Nanobody variants against a DUF4258 domain-containing protein

Target, a DUF4258 domain-containing protein from a Candidatus Bathyarchaeota archaeon: MIKYSIHARDKLKLLSEFSIDESIVEKSLIEPNEVYYDSLLSSPIAVKKLNEDAGVIIAFVKEDKDIKVLTIYYTTKLNKVVDAKIRSGRWIKVG

Starting nanobody binder, numbered sequentially along the chain: QVQLQESGGGLVQAGGSLRLSCAASGTTSSILAMGWYRQAPGKERELVAGILSAGNTYYADSVKSRFTISRDNAKNTVYLQMNSLKPEDTAVYYCAAKSLGRGWTVYWGQGTQVTVSS

This is the structural model for those sequences.
């Protein structure tokens, strides 16, 4: 079962205007473009490119067979956001 | 580490069916997703179907409604039921397991040939 935190559910409601829904989250977890660890949250981060400039960033944890989505972030400046997280040392690339 | 063993490929006439199996062994608790890729001669390897540890699935448009991916959690085995097969489905099919442990690692099976004759 994929579970969404209250925060992630609120994010999905707001992001539905941009056609970001549960199916995109599911595909992003099956085939992310990149995976990082967030050293502050101690959680994996899946990054999925939607086009040249835009993408989805998903913080999640695996709980046995279940997956809990902690938050979802959409940006049209994906490379800039990811680069900033790497430069700050917060994200460590793990794939 | 994760080892993958595929089975179930072969020769079949168009319109027929095949069922591929992929058994995972080793440190399987870290597997986040498993799936099937295929590669026809002269083409790039493409994702055909995937399944999350949570049970959610994905299908490529070219196989939607004809192929079904499923998982037996007790056996750590993923199946691909391929119905209404077409000559264009001819390819080597590879099982993949995507593991999230200390890092992100993709493990591949050896591949199994599927040949669909007209």

All structures and binding effects here are computed, not measured.

1. The binder is altered by S29N+A33P, and its predicted grip on the target is greatly loosened. In CDR1, the backbone of S29 hydrogen-bonds to target K62, while A33 only grazes target I30. The variant has no reliable pose. Proline may distort the backbone, but the two edits cannot be separated.

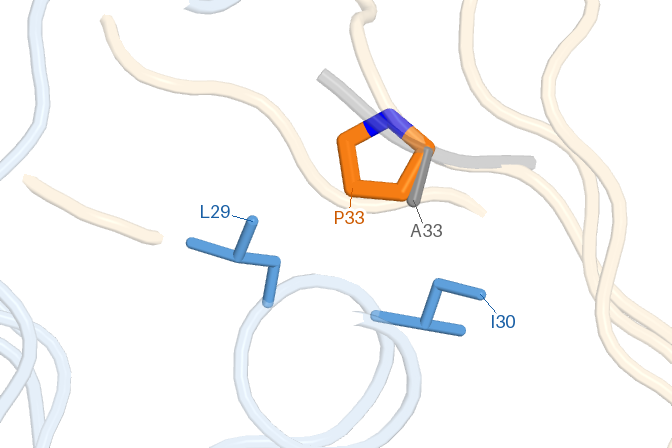
A33P near target L29 and I30, with the old side chain gray, the new one orange and target residues blue. Throughout, dashed lines are the polar contacts of just the one model drawn; the text follows the consensus of the predictions, so the two can differ.

2. With the starting design as the baseline, L52M sharply lowers predicted affinity. L52, in CDR2, rests against a hydrophobic patch of target L29, I30 and I67. Methionine is also nonpolar, yet yields no dependable pose, which suggests that leucine's compact, branched shape matters here.

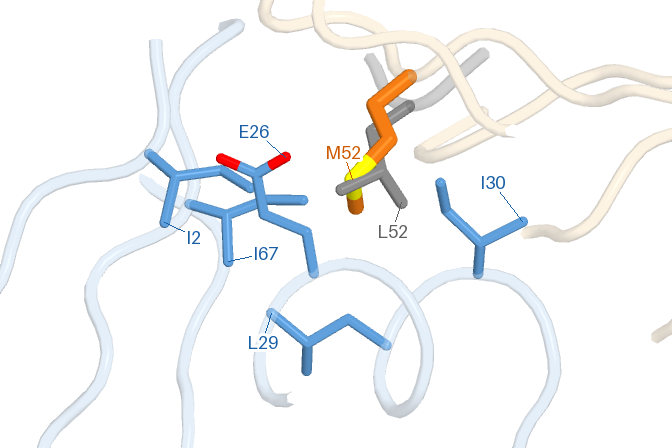
L52M with target I2, E26, L29, I30 and I67.

3. For the L52F+L100I variant, the modelled interface binds much worse. F52 keeps leucine's partners and also reaches target I2 and E26. In CDR3, L100 lies against target P44 and F60, whereas I100 retains only P44. Binder L32 also loses touch with target K62. Either edit could be responsible, but wider contact at position 52 does not rescue the pair.

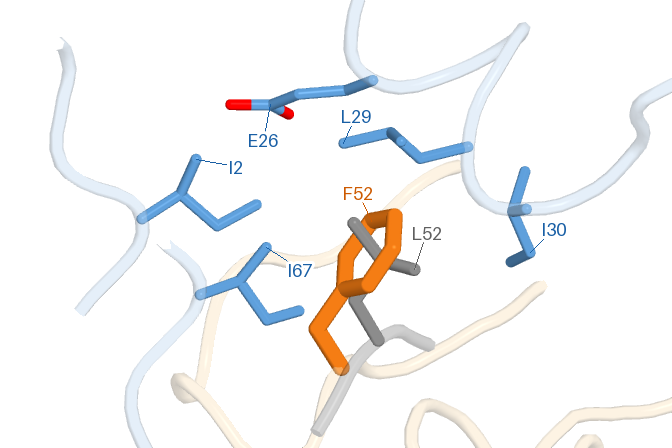
L52F with target I2, E26, L29, I30 and I67.

4. Predicted binding to the target after N56S: greatly reduced. N56, in CDR2, sits against target I2 and E26 and hydrogen-bonds to the latter. With serine, the binder cannot be placed with confidence. The shorter side chain probably cannot span the gap that the amide fills.

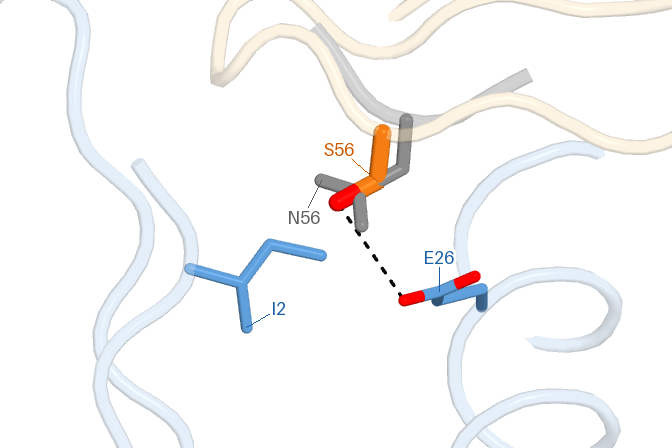
N56S beside target I2 and E26.

5. The binder is altered by L100W, which loosens its predicted grip. The indole keeps target P44 and reaches target Y37 and V94, but gives up F60. Both replacements at position 100 lose F60, so leucine's fit against that ring may be worth more than added surface.

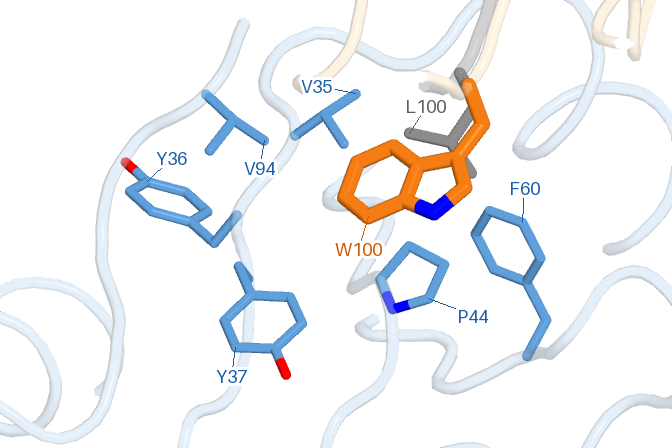
L100W among target V35, Y37, P44, F60 and V94.

6. Against the starting design, S53N lowers predicted affinity steeply. S53, in CDR2, nestles against target K65 and hydrogen-bonds to its backbone. Asparagine can also form hydrogen bonds, but no trustworthy pose emerges. A small side chain may be needed this close to the target's main chain.

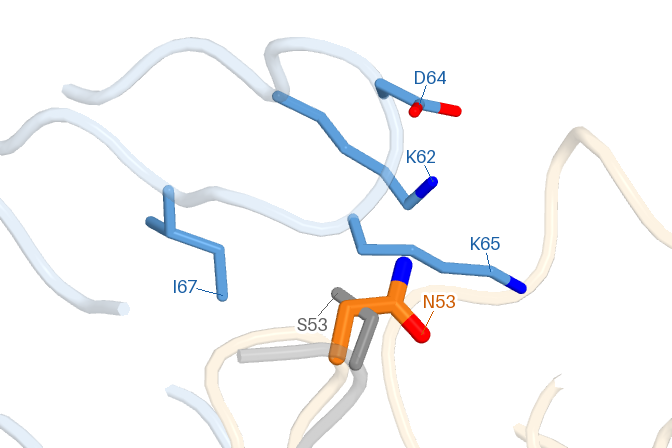
S53N, laid onto the earlier design's pose, near target K62, D64, K65 and I67.

7. For the S30N+Y58W variant, the interface is predicted to bind better. CDR1 position 30 only brushes target K62 before and after. In CDR2, W58 leans on target K27 as tyrosine did, and the binder's framework Y37 now lies against target E31 as well as hydrogen-bonding to it. A broader ring may cover the lysine's aliphatic stem better, though neither edit is tested alone. Both are carried forward in the best design so far.

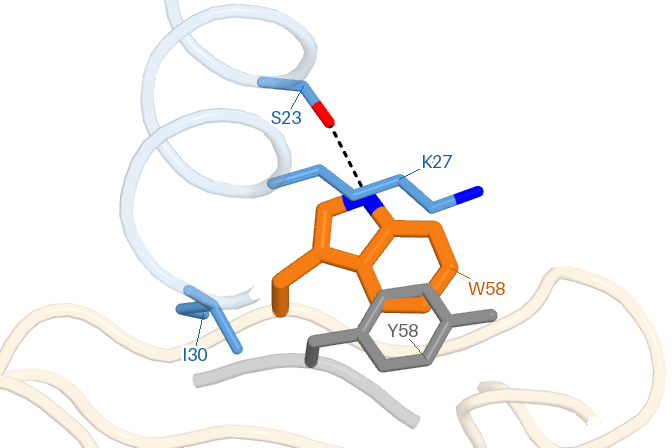
Y58W near target S23, K27 and I30.

8. Computed binding after L32D+N56F: far below the best design so far. L32, in CDR1, sits against target F60, K62 and I67, and N56 by now hydrogen-bonds to the backbone of target I2 as well as to E26. The variant has no credible pose. A charge enters a largely nonpolar site and a hydrogen-bonding amide is removed, and either could be costly.

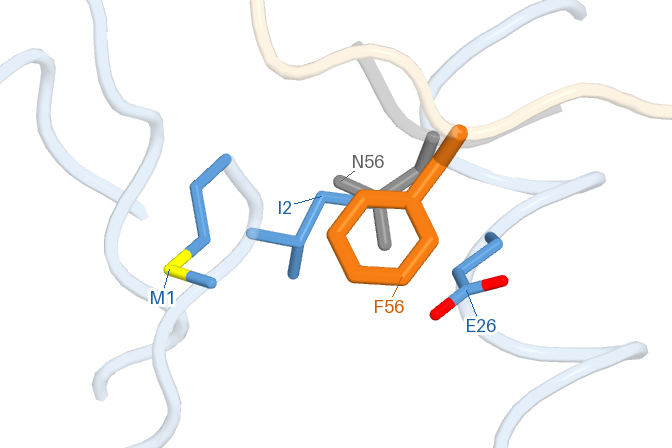
N56F beside target M1, I2 and E26.

9. The binder is altered by W104S, and its modelled grip is much weaker. W104, in CDR3, covers target P32, V35, V94 and G95 and forms a main-chain hydrogen bond with V94. Serine keeps that bond but touches only V94. Binder K98 loses its bond to the backbone of target I30, binder L100 trades target P44 for K62, and binder L32 leaves K62. The ring appears both to fill a nonpolar patch and to steady the loop.

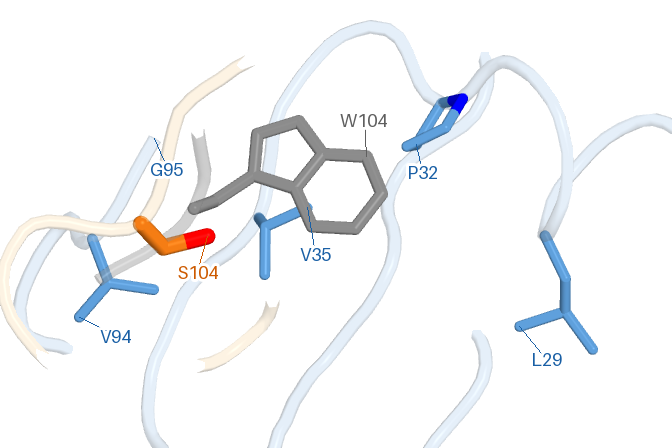
W104S among target L29, P32, V35, V94 and G95.

10. Relative to the best design so far, L32N greatly lowers predicted affinity. Asparagine only skims target L29, F60, K62 and I67. The backbone of binder I31 gains a hydrogen bond to target K62, but binder Y37 loses its bond to target E31. Asparagine is near leucine in size, so this result, consistent with the L32D variant, points to a need for nonpolar character.

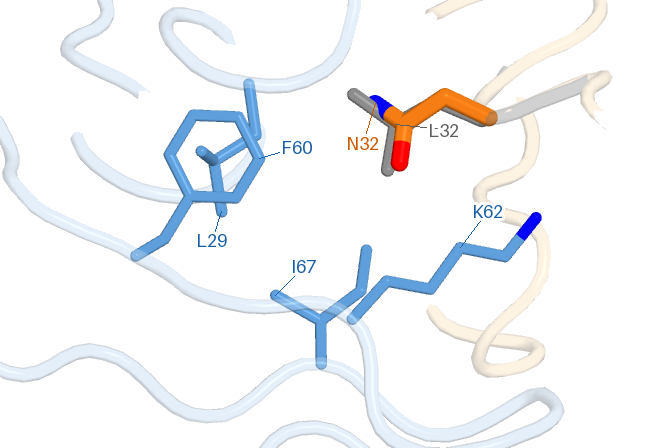
L32N with target L29, F60, K62 and I67.

11. For the K98Y variant, the computed interface binds far worse. K98, in CDR3, donates a hydrogen bond to the backbone of target I30. Tyrosine leaves the pose unresolved. A rigid ring probably cannot reach that carbonyl as the flexible lysine does, and it removes a positive charge near target E31.

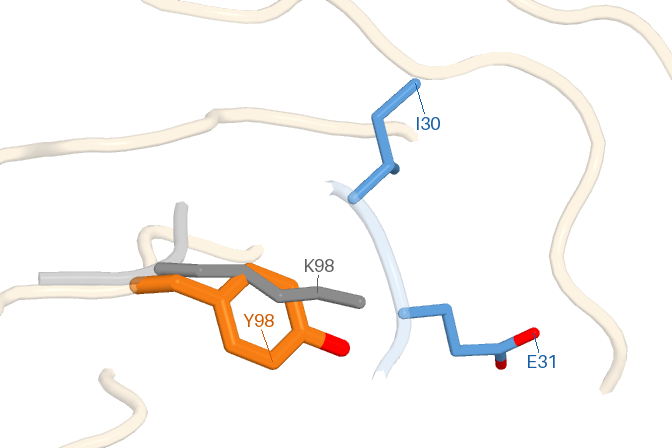
K98Y near target I30 and E31.

12. Expected binding after S53R+G103P: sharply reduced. R53 exchanges the bond to target K65 for one to the backbone of target D64, and presses against the like-charged target K62. In CDR3, G103 hardly touches target V94, and P103 makes no lasting contact. Binder N30 gains a hydrogen bond to target K62 and binder R102 meets target Y37. However, binder L32 and A33 lose contact with target K62 and I30 respectively, and binder Y37 loses its bond to target E31. Charge repulsion and a constrained loop are both plausible causes.

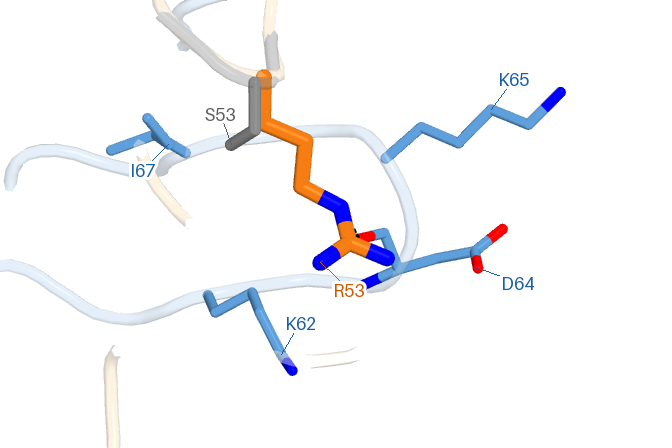
S53R near target K62, D64, K65 and I67.

13. The binder is altered by W104Y, which tightens its predicted grip. Tyrosine keeps tryptophan's contacts with target P32, V35, V94 and G95, including the main-chain bond, while binder L32 slips off target K62. The contacts do not explain the gain. Taken with W104S, it suggests that the site needs a ring and that the smaller one fits more comfortably. W104Y joins the best design so far.

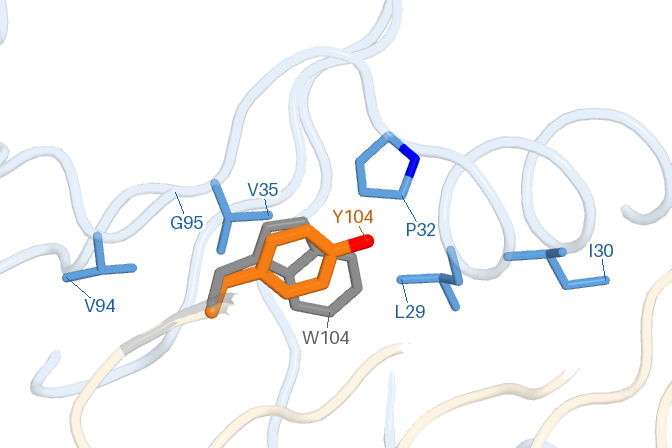
W104Y among target L29, P32, V35, V94 and G95.

14. With the best design so far as the baseline, N56F+W58Q lowers predicted affinity by a wide margin. F56 touches only target E26, losing asparagine's hydrogen bonds and its contact with target M1 and I2. Q58 still meets target K27. Binder K98 gains a salt bridge to target E31, but binder A33, L47 and Y104 come away from target I30, E31 and P32 respectively. The edits are not separated, though the loss fits the other variants that replace N56.

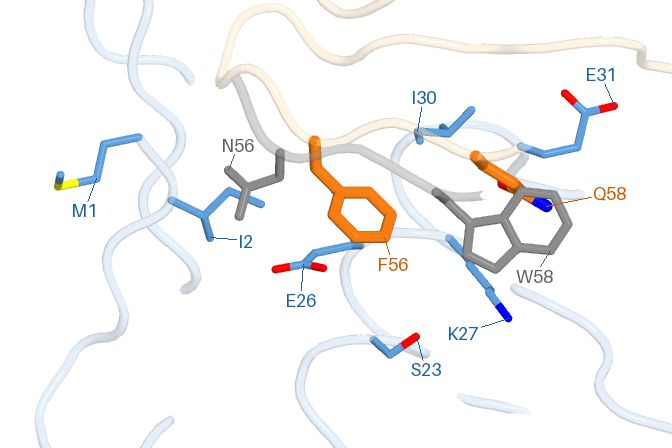
N56F+W58Q near target M1, I2, E26, K27 and I30.

15. For the A33Q variant, the modelled interface binds much worse. A33, by now snug against target I30, gives way to a glutamine that hydrogen-bonds to that residue's backbone. Binder W58 reaches target I30 and binder K98 forms the salt bridge to target E31, but binder Y104 loses target P32. The longer side chain may nudge the binder out of position at a cost that the new polar contacts do not repay.

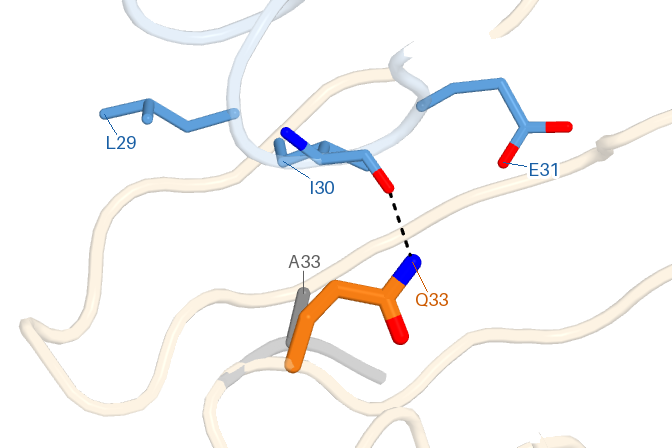
A33Q beside target L29, I30 and E31.

16. Predicted binding to the target after G103R: improved. Where glycine scarcely reaches target V94, arginine lies along it and hydrogen-bonds to the backbone of target K93. Binder L32 also regains target K62. A side chain here seems to extend the contact that neighboring Y104 makes with this strand. G103R is carried into the best design so far.

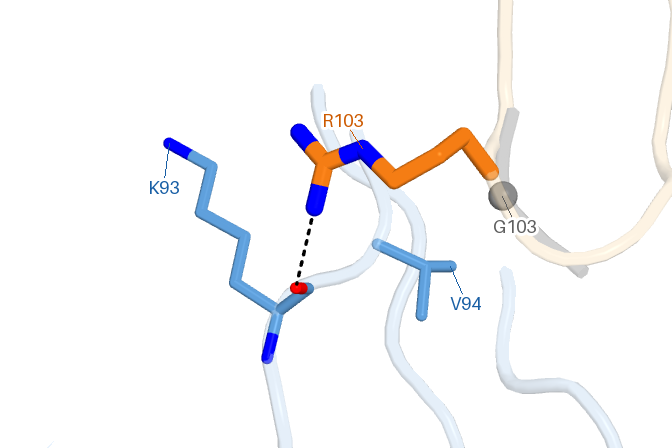
G103R beside target K93 and V94.

17. The binder is altered by R103L, and its predicted grip stays about as it was. Leucine keeps the contact with target V94 but lacks the bond to K93. This suggests that covering V94 matters more than arginine's charge or hydrogen bond. R103 is retained.

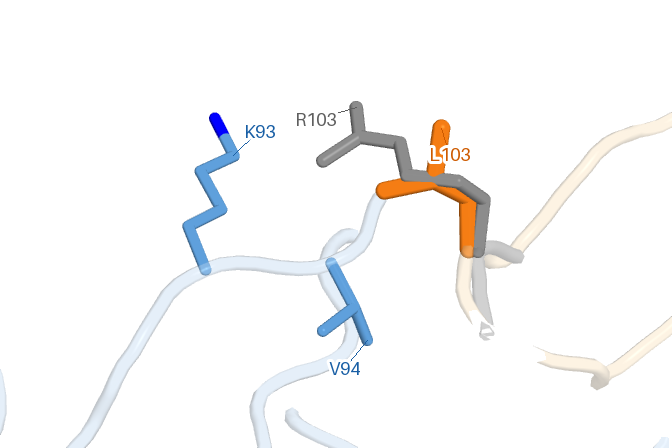
R103L beside target K93 and V94.

The best design overall carries S30N+Y58W+G103R+W104Y. It has a confidently modelled interface and is predicted to bind far better than the start.

Final sequence: QVQLQESGGGLVQAGGSLRLSCAASGTTSNILAMGWYRQAPGKERELVAGILSAGNTWYADSVKSRFTISRDNAKNTVYLQMNSLKPEDTAVYYCAAKSLGRRYTVYWGQGTQVTVSS

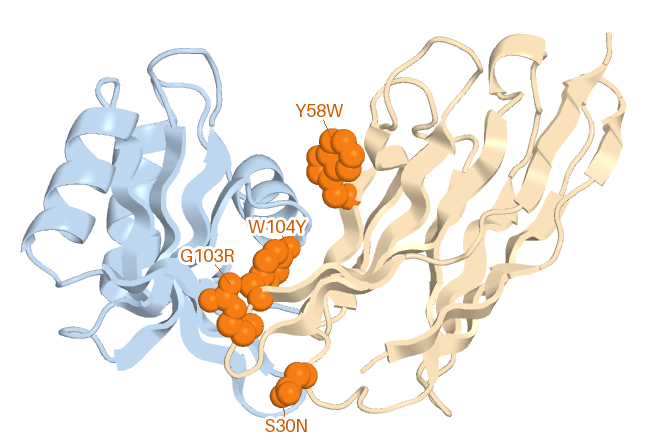
The whole final complex, with the target pale blue, the binder pale orange and the side chains that differ from the start as orange spheres.

Against this target, the predictions favor closely fitted nonpolar side chains at the core: binder L32 on target F60 and I67, binder L52 on target L29, I30 and I67, and binder L100 on target P44 and F60. They favor small residues at binder positions 33 and 53. The polar anchors to keep are binder S53, N56 and K98, which bond to the target backbone at K65, I2 and I30 respectively, with N56 also engaging target E26. Binder A54 against target M1, I2, K65 and I67, and binder Y37 and L47 against target E31, also contribute contacts but are never edited.

The predicted gains come where the binder meets the target's C-terminal strand, with tyrosine at 104 and a side chain at 103 that covers target V94, and from W58 over target K27 together with N30. The predictions disfavor polar residues at 32, reshaped side chains at 52 and 100, larger ones at 33 and 53, replacement of N56 or K98, and loss of the ring at 104. Both proline-containing variants also fare poorly, although each carries a second edit. An added hydrogen bond or salt bridge is not expected to help when it comes at the expense of the existing fit.